# Tuning a minibinder against a cyclic nucleotide-binding domain

The surface this binder covers is mostly helical, a stretch of nonpolar side chains bordered by charged ones. It belongs to a cyclic nucleotide-binding domain-containing protein from Anaerolineae, and the 71-residue binder lays two helices across it.

Target sequence: MAEIKDFLRQVEMFIGLSEAMLDEVAHLCQAVDYEADRIIVERNSPPAQLYLVQEGTVEIMTSSPGESSEVEPVVVTLGKGQSFGEMGLVDNGLRSATVKAITPTRLMAIDCARLRSLCETNTDLGYQVMRNIAADLSFKLRNRNLI

Starting binder: DEDEIEDDDDDEDREEERESYIERLISYIEKLLKELKNSNDKDDKKKAFRQLFKVIKKLKQFIKEFFFDIF

Predicted structure:
Amino acid sequence: MAEIKDFLRQVEMFIGLSEAMLDEVAHLCQAVDYEADRIIVERNSPPAQLYLVQEGTVEIMTSSPGESSEVEPVVVTLGKGQSFGEMGLVDNGLRSATVKAITPTRLMAIDCARLRSLCETNTDLGYQVMRNIAADLSFKLRNRNLI
Amino acid sequence: DEDEIEDDDDDEDREEERESYIERLISYIEKLLKELKNSNDKDDKKKAFRQLFKVIKKLKQFIKEFFFDIF
């Protein structure tokens, strides 16, 4: 619990959460381990969980693994403290990319429905989480130099 | 018949309108975040949560189209 909370403080989505709020989020976390080269999220699958990288490295790929045989375009690699799948809090659309473990990887998985319910029942927590997601999205868009 | 009017100039304008729309959504988010720093009202925070939720959903769908830019 304390180790999980220390990790959650490093996650941008949870910046500014109080100790009590981090406790509530930590109770939603489930540790999941993947060996290298394992698929964690498949493109076009329904969103169920979001993930926080606690150890290891994952890559996000825009092409379906079933179609590519020789070259897989790599879009992004993520490491400790970064997250993926968080848009499942906001958008019920299918996953837009495949995520694969590159190294042995430990993730904290959080059920999107449970976190969303927590955000709706704990107003201060929900505001802060949504604010952090909005700020991260805004920052990515401005730095993407959208044309 | 069709409208291949002289919209060559307007191609840049349409790109600017799209960029302007994204910029307005971003600015709206930033305005909300700024206004809510000054509020302690729980009802205001619930309203802001819903507003942010909707704008993020719009931006995410817009970004998703761009990310399919193997463009």

All structures and binding changes here come from a computational model that judges predicted interfaces, and none is measured. Each mutant is compared with the working design, the best one up to that point.

## F49L

What happens when F49, in the binder's second helix, becomes leucine? The modelled interface improves. Leucine keeps the ring's contacts with target C119, E120 and G126 but gives up M130, and the binder shifts. Its L33 now reaches target M130, K37 reaches Y127 and F53 reaches L89, while I26 and I56 lose some packing. The smaller side chain may let the helices settle more comfortably. F49L enters the working design.

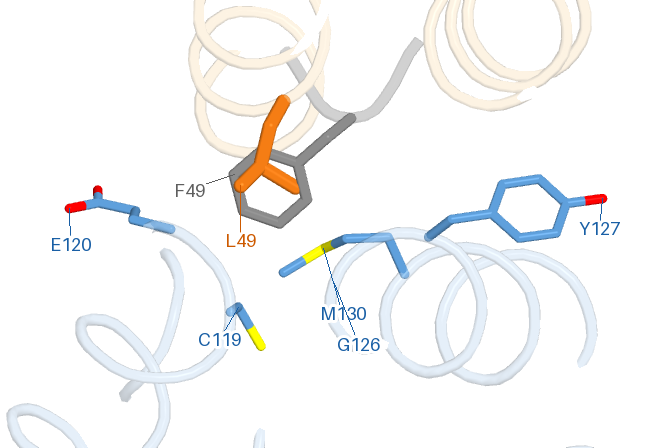
F49L beside target C119, E120, G126, Y127 and M130, with the old side chain gray, the new one orange and the target's residues blue. Only one of the repeated predictions is pictured each time, with dashes for its possible hydrogen bonds; a bond that most other predictions lack is treated as absent in the text.

## F53V

What about valine in place of F53, a turn further along? The modelled interface deteriorates sharply. The phenylalanine spans target L89, V90, R116, E120 and M130, whereas the mutant cannot be placed reliably at all. Valine is also hydrophobic, but probably too short to fill that space. F53 stays.

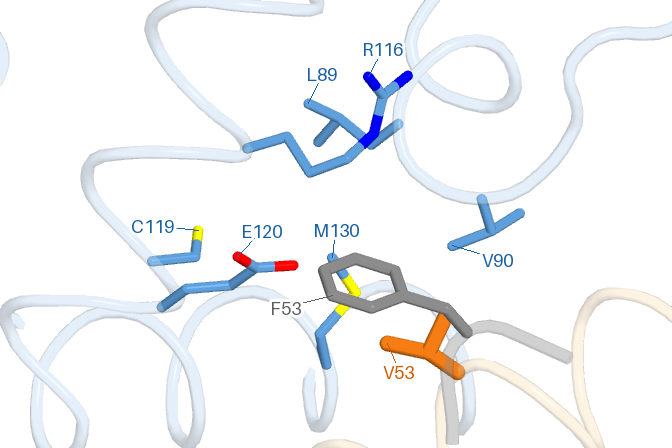
F53V with target L89, V90, R116, C119, E120 and M130.

## L33A/K37V

How does the first helix respond to alanine at 33 and valine at 37? This pair is expected to reduce affinity greatly. Binder L33 lies against target Y127, M130 and R131, and K37 also leans on Y127. With both shortened, the binding position becomes uncertain. Lost packing around Y127 is a plausible cause, though this mutant cannot divide the blame. Neither substitution is kept.

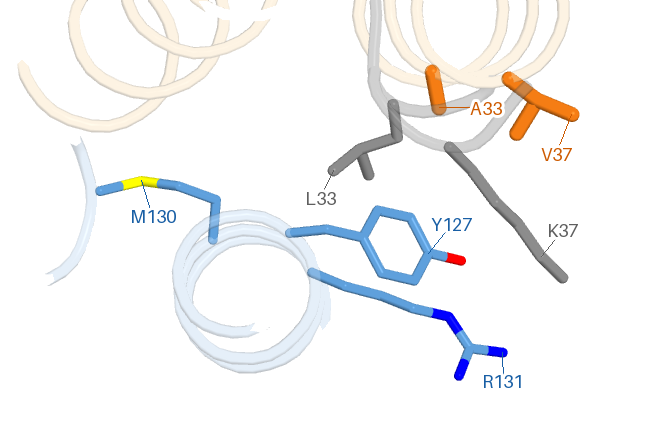
L33A/K37V laid onto the earlier design's pose, with target Y127, M130 and R131.

## I70W

Does tryptophan at 70, in the binder's tail, make a difference? The modelled interface is essentially unchanged. Like isoleucine, it rests against target R144, while neighboring F71 loses its hold on target L137 and K140. The bulk seems to be accommodated without adding anything, and I70 remains.

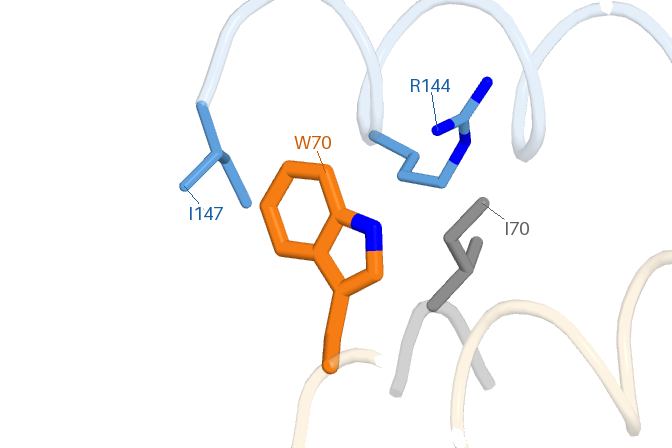
I70W near target R144 and I147, with the old binder laid onto the new pose.

## K45L/L59V

What follows from leucine at 45 and valine at 59, both in the second helix? A large drop in affinity is predicted. Binder K45 touches target T123 and forms a salt bridge with D124, while L59 meets L137; the mutant has no dependable placement. Leucine cannot pair with a charge and valine has less reach, so either could contribute. Both are discarded.

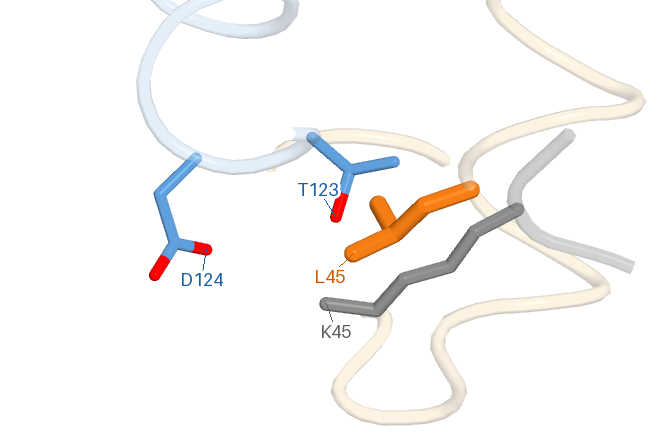
K45L with target T123 and D124.

## L33F

How does phenylalanine fare at position 33 of the first helix? The modelled interface deteriorates badly. The ring retains leucine's partners, target Y127, M130 and R131, and adds A134, so contacts alone do not explain the loss. It may be too bulky to let the helix sit well. L33 is retained.

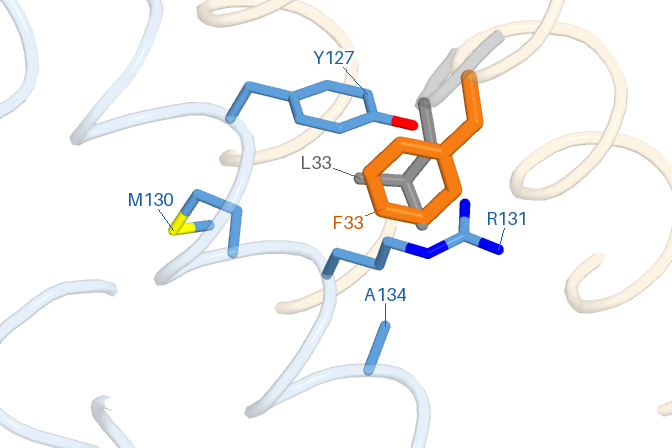
L33F with target Y127, M130, R131 and A134.

## E30Y

Suppose E30, in the same helix, becomes tyrosine: what then? The substitution is expected to enhance affinity. Although the glutamate pairs with target R142 in the starting design, it has no stable partner in the working design. Tyrosine only grazes target A134, A135 and S138, and the salt bridge from binder K45 to D124 disappears. Removing an unpaired charge may matter more than such light contact. E30Y is carried forward.

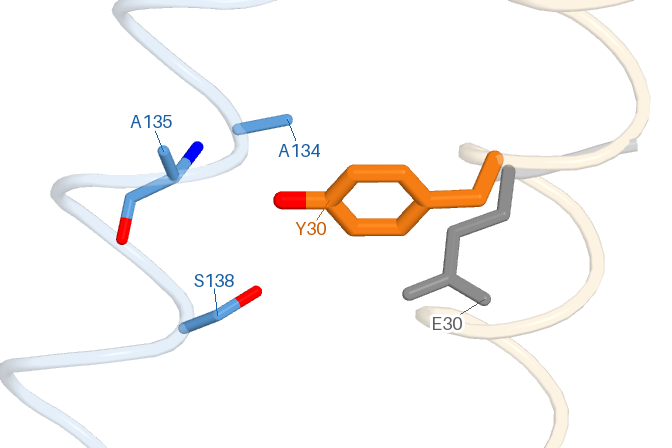
E30Y with target A134, A135 and S138.

## L33M

What does methionine do at position 33? The modelled interface deteriorates steeply. Where leucine sits against target Y127, M130 and R131, methionine leaves the binder without a credible placement. It is similar in size but unbranched and flexible. Together with the phenylalanine result, this suggests that the site favors leucine's particular shape, and L33 stays.

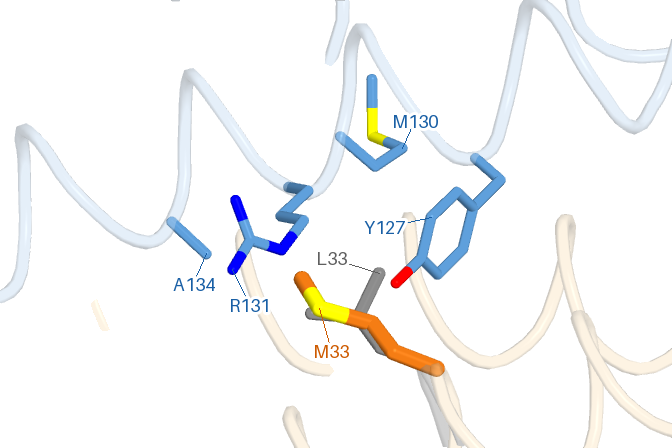
L33M with target Y127, M130, R131 and A134.

## I22L

Does it matter if I22, early in the first helix, becomes leucine? Predicted affinity holds steady. Isoleucine brushes target L141, whereas leucine meets L146 and I147 at the end of the target chain. One nonpolar contact seems about as useful as the other, and the working design keeps I22.

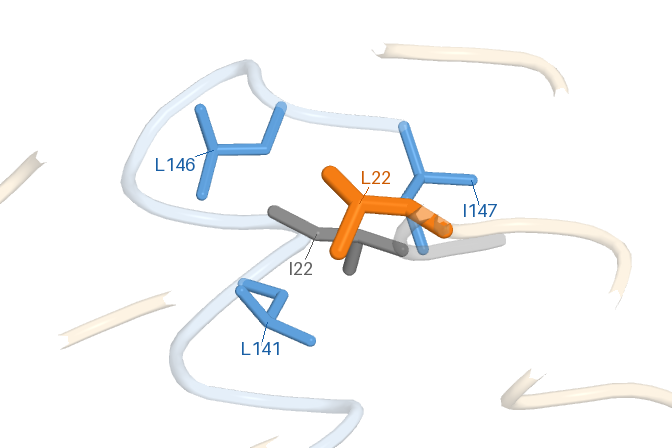
I22L with target L141, L146 and I147.

## Y30S

What happens when the binder's new Y30 becomes serine? The modelled interface shows no real change. The faint contacts with target A134, A135 and S138 vanish, while binder K45 recovers its salt bridge with D124. Since a small neutral residue does about as well as a large one, the earlier gain may have come from losing glutamate. Y30 stays.

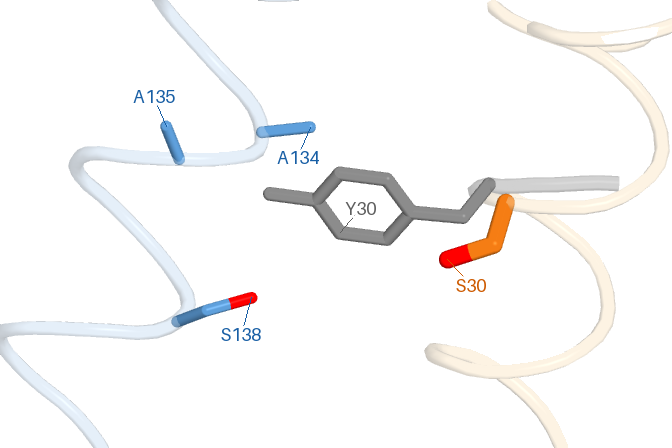
Y30S with target A134, A135 and S138.

## K46F/K60Y

How do aromatic rings compare with two lysines of the second helix? The modelled interface improves. Binder K46 only skims target E120 and T123, whereas F46 settles against E120. Y60 keeps the lysine's packing with target M87 and D91 but cannot keep its salt bridge to D91.

Binder K64 now makes that bridge, Q61 hydrogen-bonds to D91, and Y30 hydrogen-bonds to target S138. This rearranged network may explain the gain, though the mutant cannot separate the two substitutions. Both join the working design.

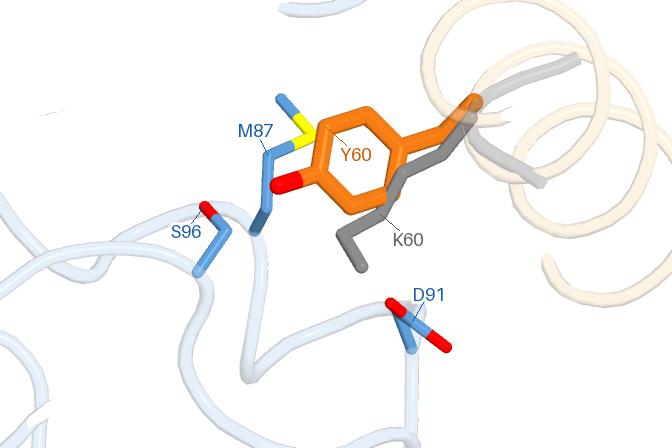
K60Y with target M87, D91 and S96.

## K64Q

What is the effect of glutamine at 64, late in the second helix? Affinity is expected to stay about level. Lysine pairs with target D91 and touches S96. Glutamine gives up the salt bridge but hydrogen-bonds to S96, and binder F68 picks up target S64. These gains may offset the lost charge pair. K64 remains.

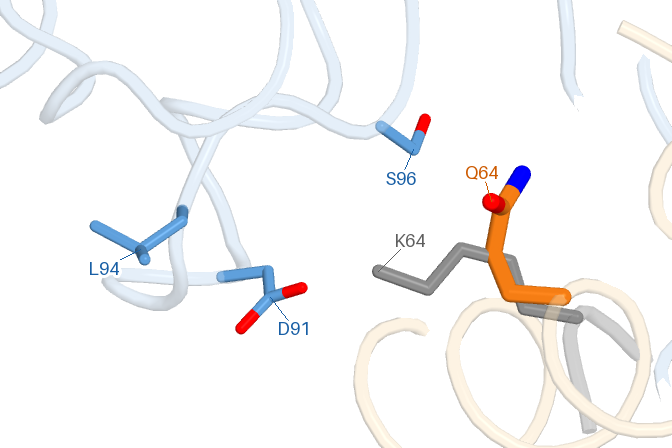
K64Q with target D91, L94 and S96.

## F46A

And if the binder's F46 becomes alanine? The modelled interface is much the same. Packing against target E120 is lost, as is the hydrogen bond from binder Y30 to S138, so neither appears essential. This hints that the earlier pair owes its gain to Y60, or to removing K46, more than to the F46 ring. F46 is left in place.

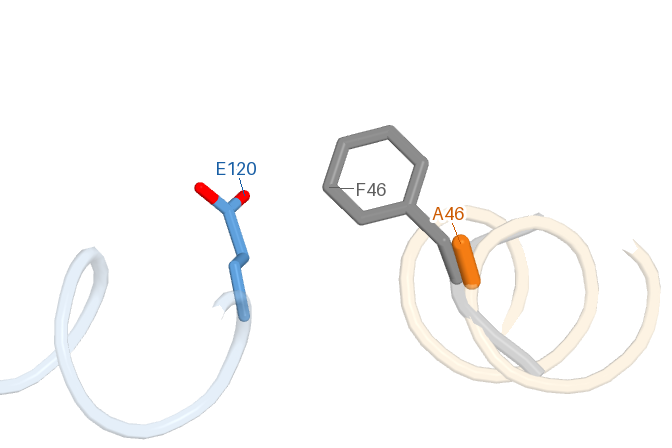
F46A with target E120.

## L33F/D69S

What comes of phenylalanine at 33 together with serine at 69 in the tail? The combination is expected to reduce affinity severely. F33 again adds target A134 to leucine's partners, while S69 trades a salt bridge with target R144 for glancing contact with V74 and R144. Other contacts shuffle, with binder I56 replacing L52 against M130. L33F alone caused a large loss earlier, making it the likelier cause. Neither is adopted.

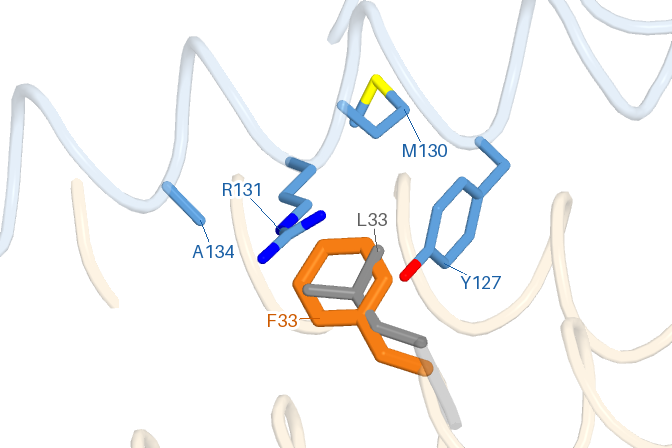
L33F with target Y127, M130, R131 and A134.

## K45R

How does arginine compare with lysine at binder position 45? No appreciable change in affinity is predicted. Lysine at this stage simply rests against target T123. Arginine does too, adding a hydrogen bond to it and a salt bridge with D124. Such bonds may be worth little at an interface's edge, where water competes for them. K45 stays.

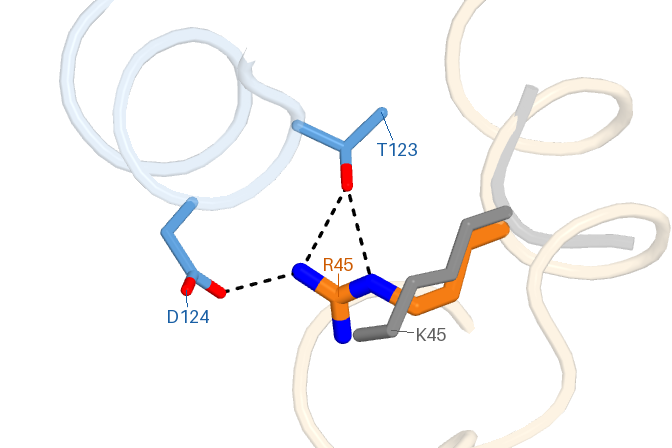
K45R with target T123 and D124.

## F62I/D69M

What if F62 in the second helix becomes isoleucine and D69 in the tail becomes methionine? The modelled interface neither improves nor deteriorates noticeably. Position 62 has no lasting target contact in either form, and methionine abandons the salt bridge with target R144. Binder Y30 and Q61 lose their hydrogen bonds, and I70 leaves target K140. These interactions seem dispensable, but the pair offers no gain and is set aside.

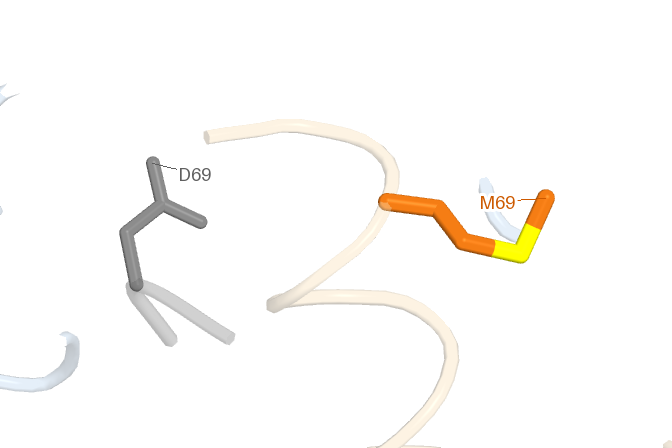
D69M, with the old binder laid onto the new pose and no target residue close enough to draw.

## I29F

What does phenylalanine do at position 29 of the first helix? The modelled interface deteriorates substantially. Isoleucine just reaches target A134, whereas the ring presses against both M130 and A134. Meanwhile binder I22 loses target L141, and Q61 loses its hydrogen bond to D91. The ring may act as a wedge, gaining local contact while disturbing the wider fit. I29 is kept.

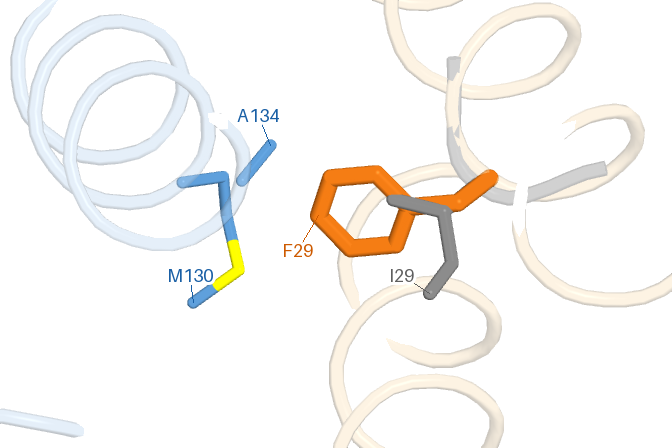
I29F with target M130 and A134.

## I70F

How does the tail take phenylalanine at 70? Expected affinity is about the same. Both side chains lie against target K140, L141 and R144. As with tryptophan, this position seems to accept a large hydrophobic residue without rewarding the ring. I70 stays.

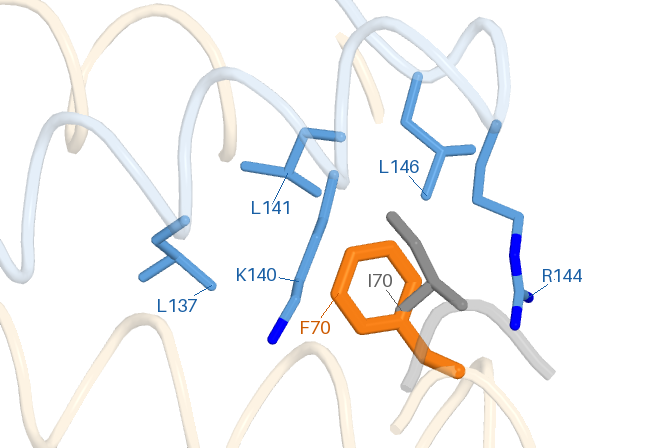
I70F with target L137, K140, L141, R144 and L146.

## I29F/K57R

What results when phenylalanine at 29 is joined by arginine at 57 in the second helix? The pair is expected to reduce affinity heavily. R57 keeps the lysine's contact with target V90 and adds D91, while F29 again meets M130 and A134. Binder F53 gains target C119, but I22 and I26 both lose L141, and F71 loses K140. I29F alone produces a large loss, and arginine evidently does not rescue it. Neither is kept.

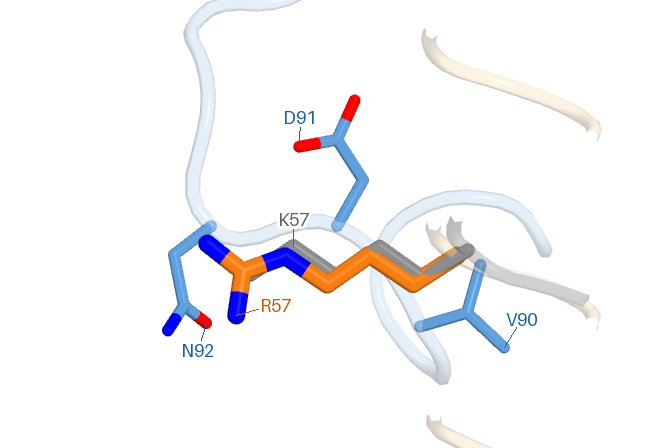
K57R with target V90, D91 and N92.

## The resulting design

The best design overall carries E30Y/K46F/F49L/K60Y. Its modelled interface is greatly improved over the start and is predicted with confidence.

Final binder: DEDEIEDDDDDEDREEERESYIERLISYIYKLLKELKNSNDKDDKFKALRQLFKVIKKLYQFIKEFFFDIF

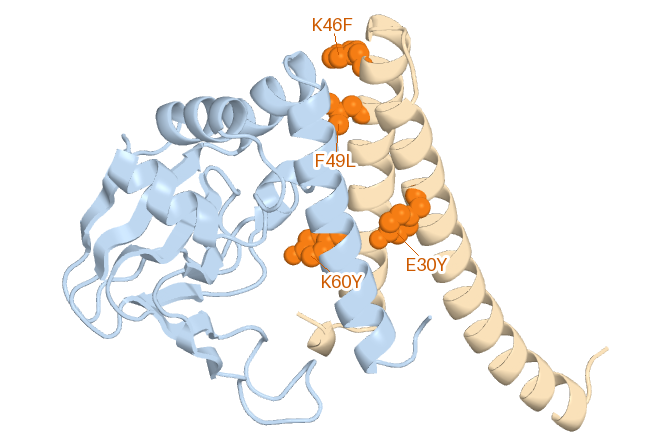
The whole final complex, with the target pale blue, the binder pale orange and the side chains that differ from the start as orange spheres.

## What this target wants

The predictions favor a closely fitted hydrophobic center around target M130. Binder position 33 does best with leucine, against Y127, M130 and R131. Position 53 favors phenylalanine over valine, against L89, V90, R116 and M130. Beside them, leucine is preferred to phenylalanine at 49, and isoleucine to phenylalanine at 29. Binder I22, I26, L59 and I63 extend the nonpolar surface over target L141.

Around this center, the predictions favor a neutral residue over glutamate at 30, and probably tyrosine at 60, beside target M87 and D91. Positions 22, 46, 64 and 70 tolerate the alternatives tried, as does 45 with arginine. Individual salt bridges at the edge appear to count for little.

The substitutions to avoid are phenylalanine at 29 or 33, methionine at 33 and valine at 53, along with the pairs L33A/K37V and K45L/L59V. In these predictions, a side chain's fit matters more than how many target residues it touches.